Editing a minibinder against a DUF4286 domain-containing protein

The target is a DUF4286 domain-containing protein from a Bacteroidota bacterium.

Target sequence: MIIYNTTINVNDDIVDDFINWIKQKYIPKIIDTRLFIEVNLFEVLVEEEMGGITFSLQHSIRSIDDYNEFNEKYFQKFDKMFYDKFTNNYVTFSSILQKVEL

Starting binder sequence: MNLLFKQLYLAFYAISPELREVMKKIRRAVKGFSEEQIARVAEKILERAERKFDVSELRSRGLITNVTAESIRLLREELEELLEEVEEAARQ

Modelled complex:
Amino acid sequence: MIIYNTTINVNDDIVDDFINWIKQKYIPKIIDTRLFIEVNLFEVLVEEEMGGITFSLQHSIRSIDDYNEFNEKYFQKFDKMFYDKFTNNYVTFSSILQKVEL
Amino acid sequence: MNLLFKQLYLAFYAISPELREVMKKIRRAVKGFSEEQIARVAEKILERAERKFDVSELRSRGLITNVTAESIRLLREELEELLEEVEEAARQ
Repeated sequence: MIIYNTTINVNDDIVDDFINWIKQKYIPKIIDTRLFIEVNLFEVLVEEEMGGITFSLQHSIRSIDDYNEFNEKYFQKFDKMFYDKFTNNYVTFSSILQKVEL
Repeated sequence: MNLLFKQLYLAFYAISPELREVMKKIRRAVKGFSEEQIARVAEKILERAERKFDVSELRSRGLITNVTAESIRLLREELEELLEEVEEAARQ
């Protein structure tokens, strides 16, 4: 199982709009690609002195092949959706994680 | 605050405690800087990170690869040197 995690810092004045948009627009559309098991949004509680509010948007994916398909076919669409809605009010950092069976 | 700076801060904050601490000091040191000065600091940070990590997809995808304990330590040392330059500039 793969986790595609995107850490997102958003400016204070758009936090409520961001949460609502993730719920109403982003999650339905990304689930519609059929590449994701689930998508969850978390607030990061550790103070980092950056300003704004930091979230973790965690996408559960069955395999690296499905992640590669997302990257090739859909990434730019969703990147543009963020940009069109929130231009200059956010930054992201992403990581791709493989579950280690213990 | 400059978008590249914020992205680098977010990324390095997430990568390790060592990078987190030096980035916090740099952020504090640049508080009185103009947007142009902060952008120039961000580019210097990126230039040093390019020598230690693969940052070729940072701006486009938010991704950094080729991260090891040694590359983290070396980048921290480079950023401590940059911090001294920034603190000197801030005292002007």

Every structure and outcome described here is a computed prediction, and none has been measured in the laboratory.

Design 1. The edit A14V, in the binder's first helix, raises predicted affinity. Alanine rests against the target's F93, and valine keeps that partner. Its two extra methyl groups probably fill the space beside the aromatic ring more completely, burying more nonpolar surface. This design becomes the parent sequence, the one on which further edits are made.

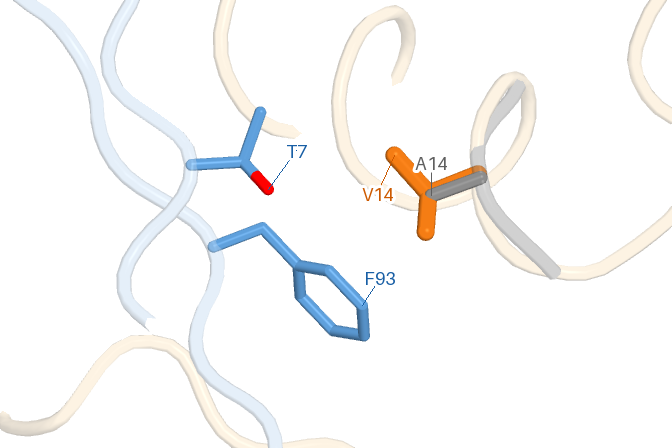
A14V beside target T7 and F93, with the old side chain in gray, the new one in orange and target residues in blue. Each close-up shows one of several predicted models, with close polar atoms joined by dashes; the text counts only contacts that most of the models share.

Design 2. With K6R in helix 1 and L63E in a loop, predicted affinity rises sharply. Lysine hydrogen-bonds to target N11, whereas arginine, with its broad guanidinium group, bonds to both N9 and N11, staying against V91 but leaving M50. Binder position 63 keeps its contact with target S94 and loses I96. The added hydrogen bonding is a plausible cause, although neither edit is tested alone. Both enter the parent sequence.

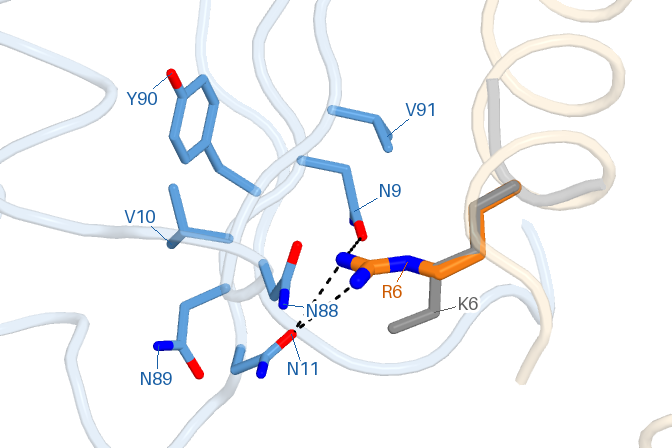
K6R among target residues including N9, N11 and V91.

Design 3. A11L and I15R in helix 1 accompany the loop edits R61F and G62A. Predicted affinity falls steeply, and the binder cannot be placed reliably. In the parent sequence, A11 and I15 touch target F93, R61 hydrogen-bonds to target N71, and G62 pairs its backbone with that of target S94. Charge beside an aromatic ring, a lost hydrogen bond or crowding could each be responsible. None of the edits is kept.

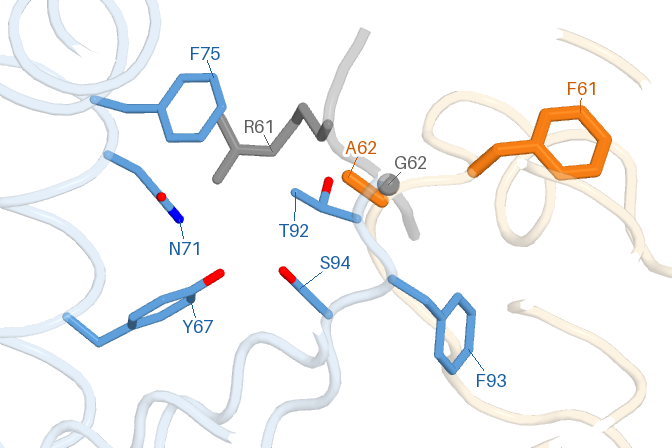
R61F and G62A overlaid on the parent's pose, near target N71, F75, F93 and S94.

Design 4. N2D, near the binder's amino terminus, and I72V, in helix 4, leave predicted affinity essentially unchanged. Neither position touches the target consistently before or after, so the added charge and the lost methyl group seem to matter little. The parent sequence stays.

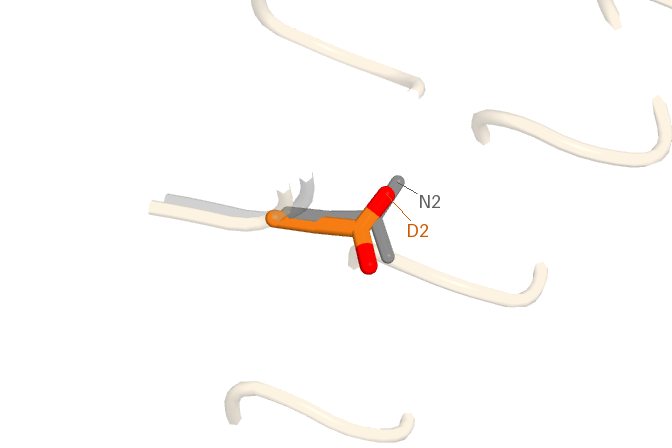
N2D, with no target residue near enough to draw.

Design 5. Combining Q7N in helix 1 with G62H in the loop greatly lowers predicted affinity. Binder Q7 ordinarily lies against target V91 and hydrogen-bonds to the backbone of T92. Asparagine has the same amide on a shorter stalk and may not reach, while histidine may disturb the loop's pairing with target S94. No dependable complex emerges to check either idea, and both edits are dropped.

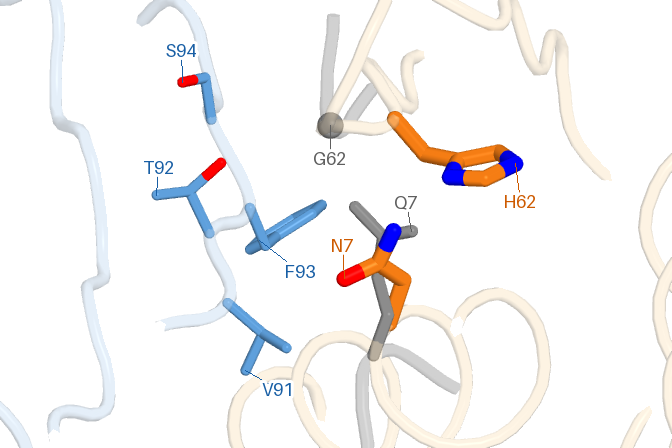
G62H and Q7N along target V91, T92, F93 and S94.

Design 6. After A89L, near the end of helix 4, predicted affinity holds steady. Neither alanine nor leucine has a lasting partner on the target. Elsewhere, binder R27 stops resting against target E49, at no evident cost. The edit is not retained.

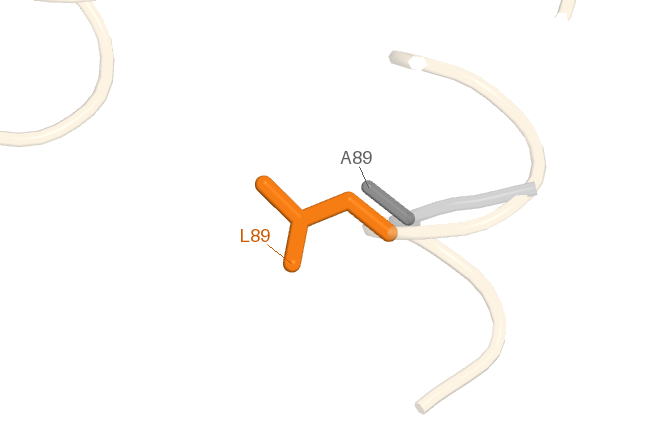
A89L, with no target residue within drawing range.

Design 7. I72V on its own makes no appreciable difference to predicted affinity. As in design 4, this helix 4 position forms no persistent contact with the target, and the binder appears to tolerate either branched side chain. Isoleucine remains.

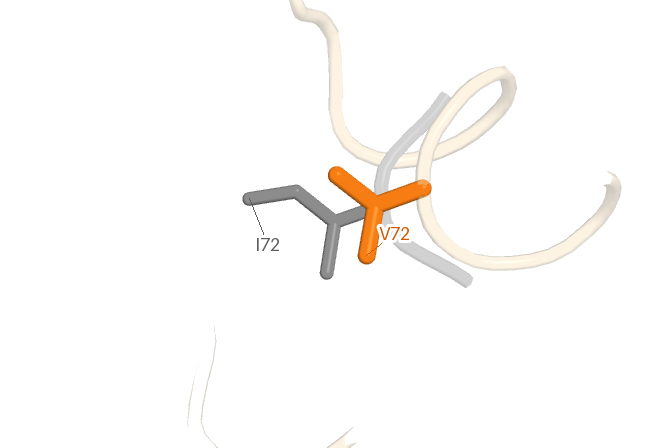
I72V, with no target residue close by.

Design 8. V14N in helix 1 comes with E63L in the loop, and predicted affinity stays about level. Asparagine still meets target F93 but lacks the T7 contact that valine makes in the current parent sequence; leucine still meets target S94. Binder L3 and Y9 gain contacts while R27 and I64 lose some. Restoring leucine at so little cost hints that K6R drove the gain in design 2, though the two edits here could offset each other. Neither is adopted.

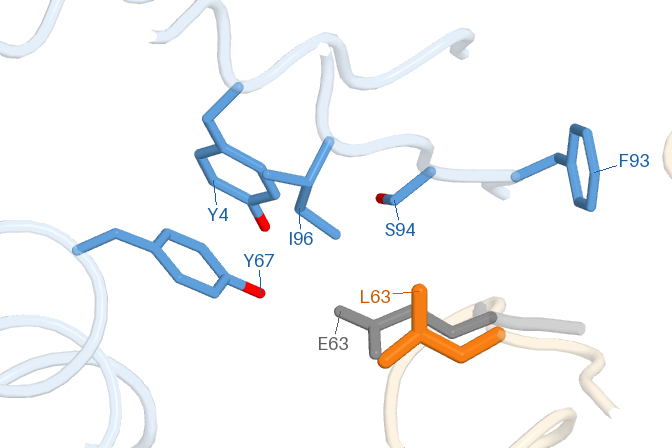
E63L near target Y4, S94 and I96.

Design 9. The edits are R6N and L10F in helix 1, R20A in helix 2 and E63N in the loop. Predicted affinity falls far, leaving no trustworthy bound arrangement. Asparagine is probably too short to replace arginine's bonds to target N9 and N11. Binder L10 nestles among target T7, N9, M50, V91, T92 and F93, where a rigid ring may fit poorly. The blame cannot be divided, and the parent sequence stands.

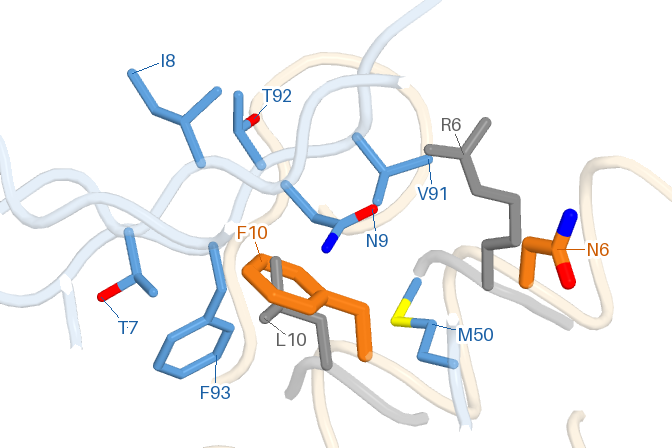
L10F and R6N facing target T7, N9, M50, V91 and F93.

Design 10. The single loop edit G62N brings a large fall in predicted affinity. The contacts do not explain it: the backbone bond to target S94 survives, and asparagine even adds a hydrogen bond to target T92. Glycine can adopt backbone angles that strain most other residues, so the loop may depend on that freedom or on its small size. This would also fit designs 3 and 5. Glycine is kept.

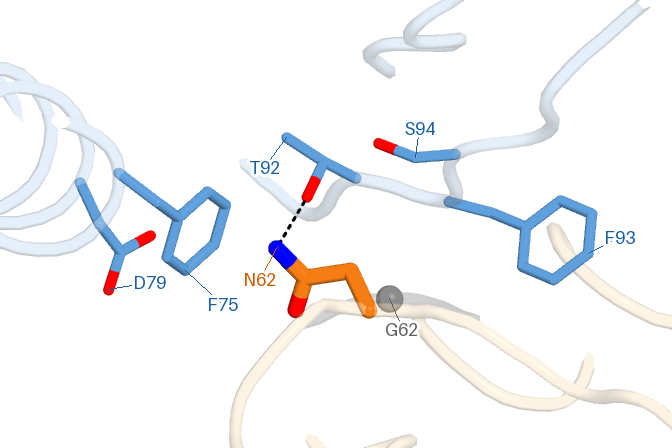
G62N beside target F75, T92, F93 and S94.

Design 11. When L3H and R6V are made together in helix 1, predicted affinity drops heavily. In the parent sequence, L3 leans on target N88 and R6 bonds to target N9 and N11. A valine side chain cannot make those bonds, and histidine is more polar than leucine, but the new complex is too uncertain to inspect. Both edits are discarded.

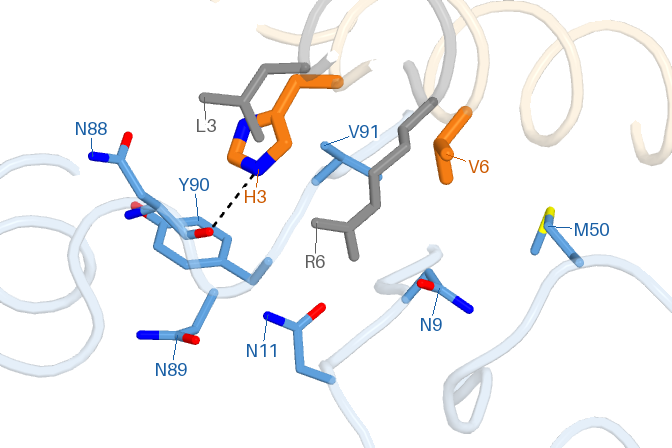
R6V and L3H near target N9, N11, N88 and V91.

Design 12. V14L in helix 1 and R61S in the loop send predicted affinity well below that of the parent sequence. Leucine preserves valine's contacts with target T7 and F93. Serine still touches target F75 but loses arginine's hydrogen bond to N71. That loss is the more visible suspect, although leucine could also be too bulky for its site. Neither edit goes forward.

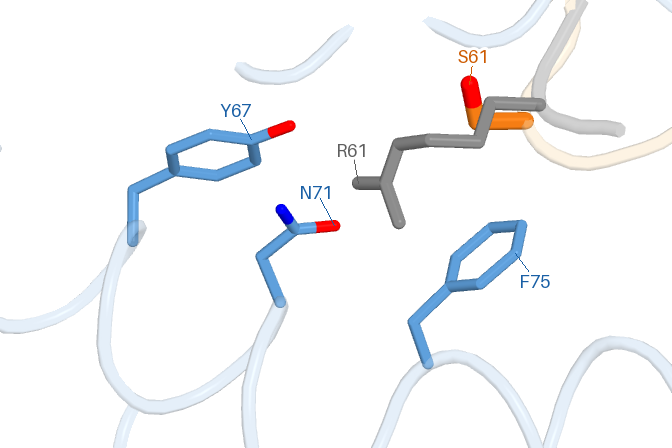
R61S opposite target Y67, N71 and F75.

Design 13. L3Y, Y9W and I15V in helix 1 join R28E in helix 2. The fall in predicted affinity is large, with no clear placement of the binder. The original helix 1 residues touch target N88, M50 and F93, respectively, and R28 forms a salt bridge with target E49. Glutamate would turn that attraction into repulsion, though the three changes in size may matter too. All are set aside.

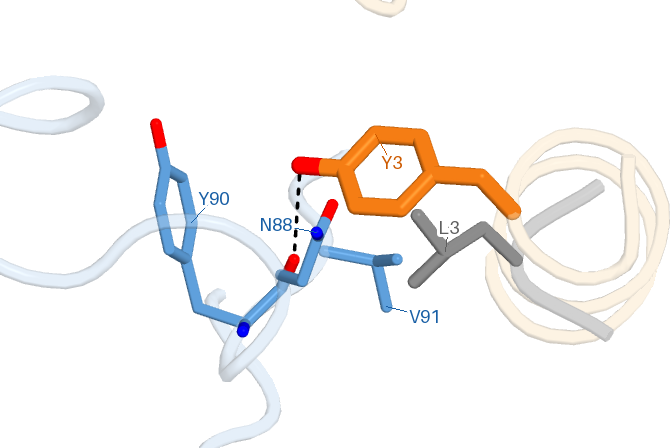
L3Y next to target N88, Y90 and V91.

Design 14. The binder takes R27L in helix 2, F33L in a loop, E47A in helix 3 and L74K in helix 4. Predicted affinity rises. Only position 27 is in regular contact with the target: leucine gives up arginine's hydrogen bonds to the backbone of E49 and M50 but still lies against both. A nonpolar neighbour may suit methionine, yet the other edits could act through the binder's fold. Target M50 also trades its contact with binder L10 for one with R6. All four edits pass into the parent sequence.

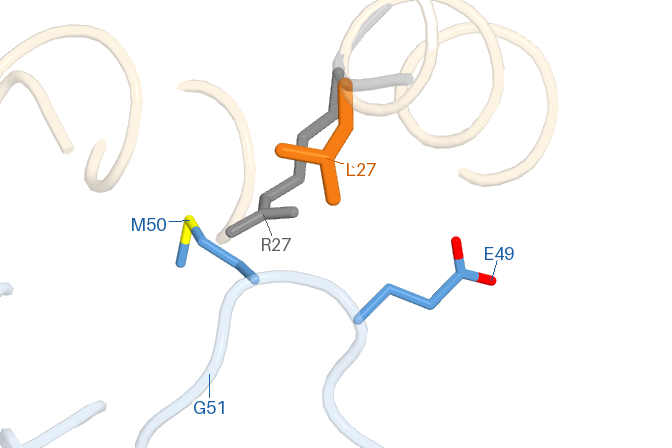
R27L alongside target E49, M50 and G51.

Design 15. The loop edit S60T leaves predicted affinity much where it was. Serine only grazes target F75, and threonine brushes both F75 and D79. Such glancing contact presumably buries too little of the added methyl group to help, and serine stays.

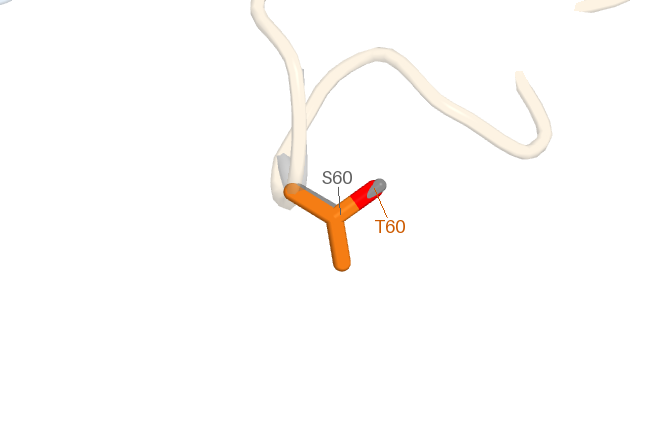
S60T, with no target residue close enough to show.

Design 16. Pairing S60T with another loop edit, G32S, has no clear effect on predicted affinity. Position 32 has no stable contact with the target in either form, and T60 again skims target F75 and D79. Binder K31 gains a hydrogen bond to the backbone of target E49, a reminder that an extra bond need not bring a net benefit. The parent sequence is unchanged.

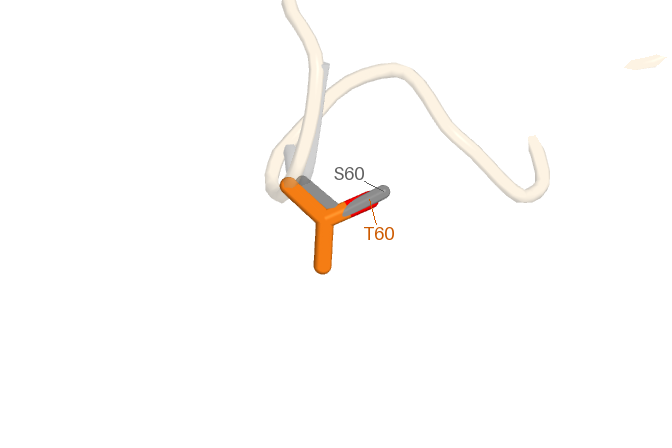
S60T in the design that also carries G32S, with no target residue in range.

Design 17. With N2D and S60T together, predicted affinity is about the same. Position 2 still finds no regular partner, and T60 only lightly meets target F75, consistent with both being peripheral. Neither edit is carried on.

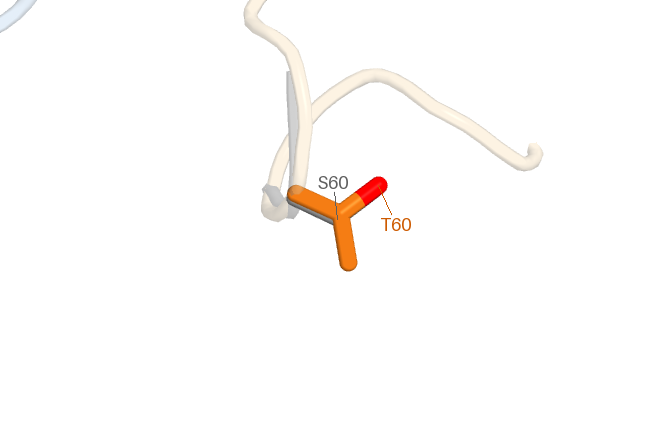
S60T in the design that also carries N2D, with no target residue drawn.

Design 18. L10A in helix 1, the loop edits E57N and E63M, and K74A in helix 4 produce a steep fall in predicted affinity. Leucine spans target T7, N9, V91, T92 and F93, whereas alanine scarcely reaches F93. Methionine at 63 adds target Y4 and I96 to its S94 contact, and positions 57 and 74 remain without steady partners. A hollow left at position 10 is the likeliest explanation, though that edit is not isolated. The edits are rejected.

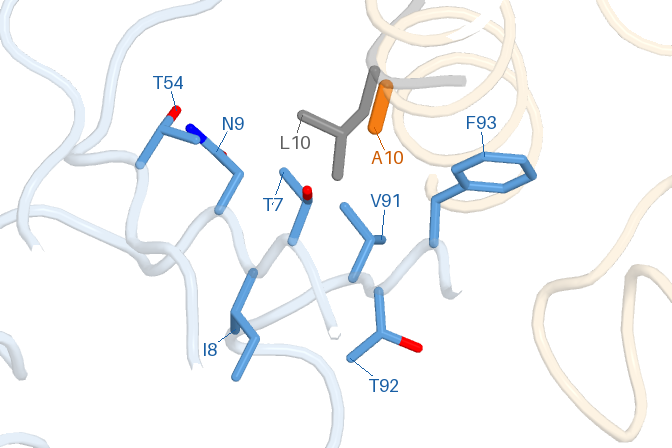
L10A against target T7, N9, V91, T92 and F93.

The best overall is design 14, which carries K6R, A14V, R27L, F33L, E47A, L63E and L74K and has a far higher predicted affinity than the starting binder.

Its sequence: MNLLFRQLYLAFYVISPELREVMKKILRAVKGLSEEQIARVAEKILARAERKFDVSELRSRGEITNVTAESIRKLREELEELLEEVEEAARQ

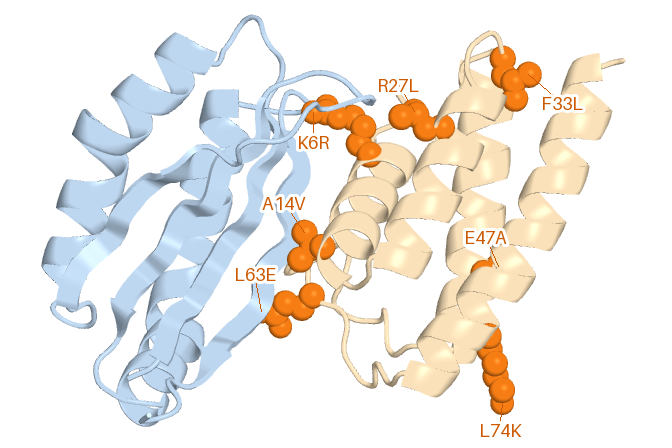
The whole final complex, with the target in pale blue, the binder in pale orange and side chains that differ from the start as orange spheres.

The predictions favor a binder that lays a helix across the target's strands, with aliphatic side chains gathered around target F93. Leucine at binder position 10 sits at the centre, supported by A11, I15 and valine at 14, the only edit that helps when made alone. Long polar side chains border this patch: arginine at 6 reaches target N9 and N11, and glutamine at 7 reaches the backbone of T92.

In the binder's loop, the models favor glycine at 62, paired with the backbone of target S94, and arginine at 61, facing N71 and F75. Helix 2 meets target E49 and M50 with leucine at 27 and offers E49 a positive charge at 28. The clearest thing to avoid is replacing G62. Shortening positions 6, 7 or 61, resizing 10, placing a charge at 15 and reversing the charge at 28 also look unfavorable, though that evidence comes from combined edits. The edits tried at positions 2, 32, 60, 72 and 89 offer no predicted gain.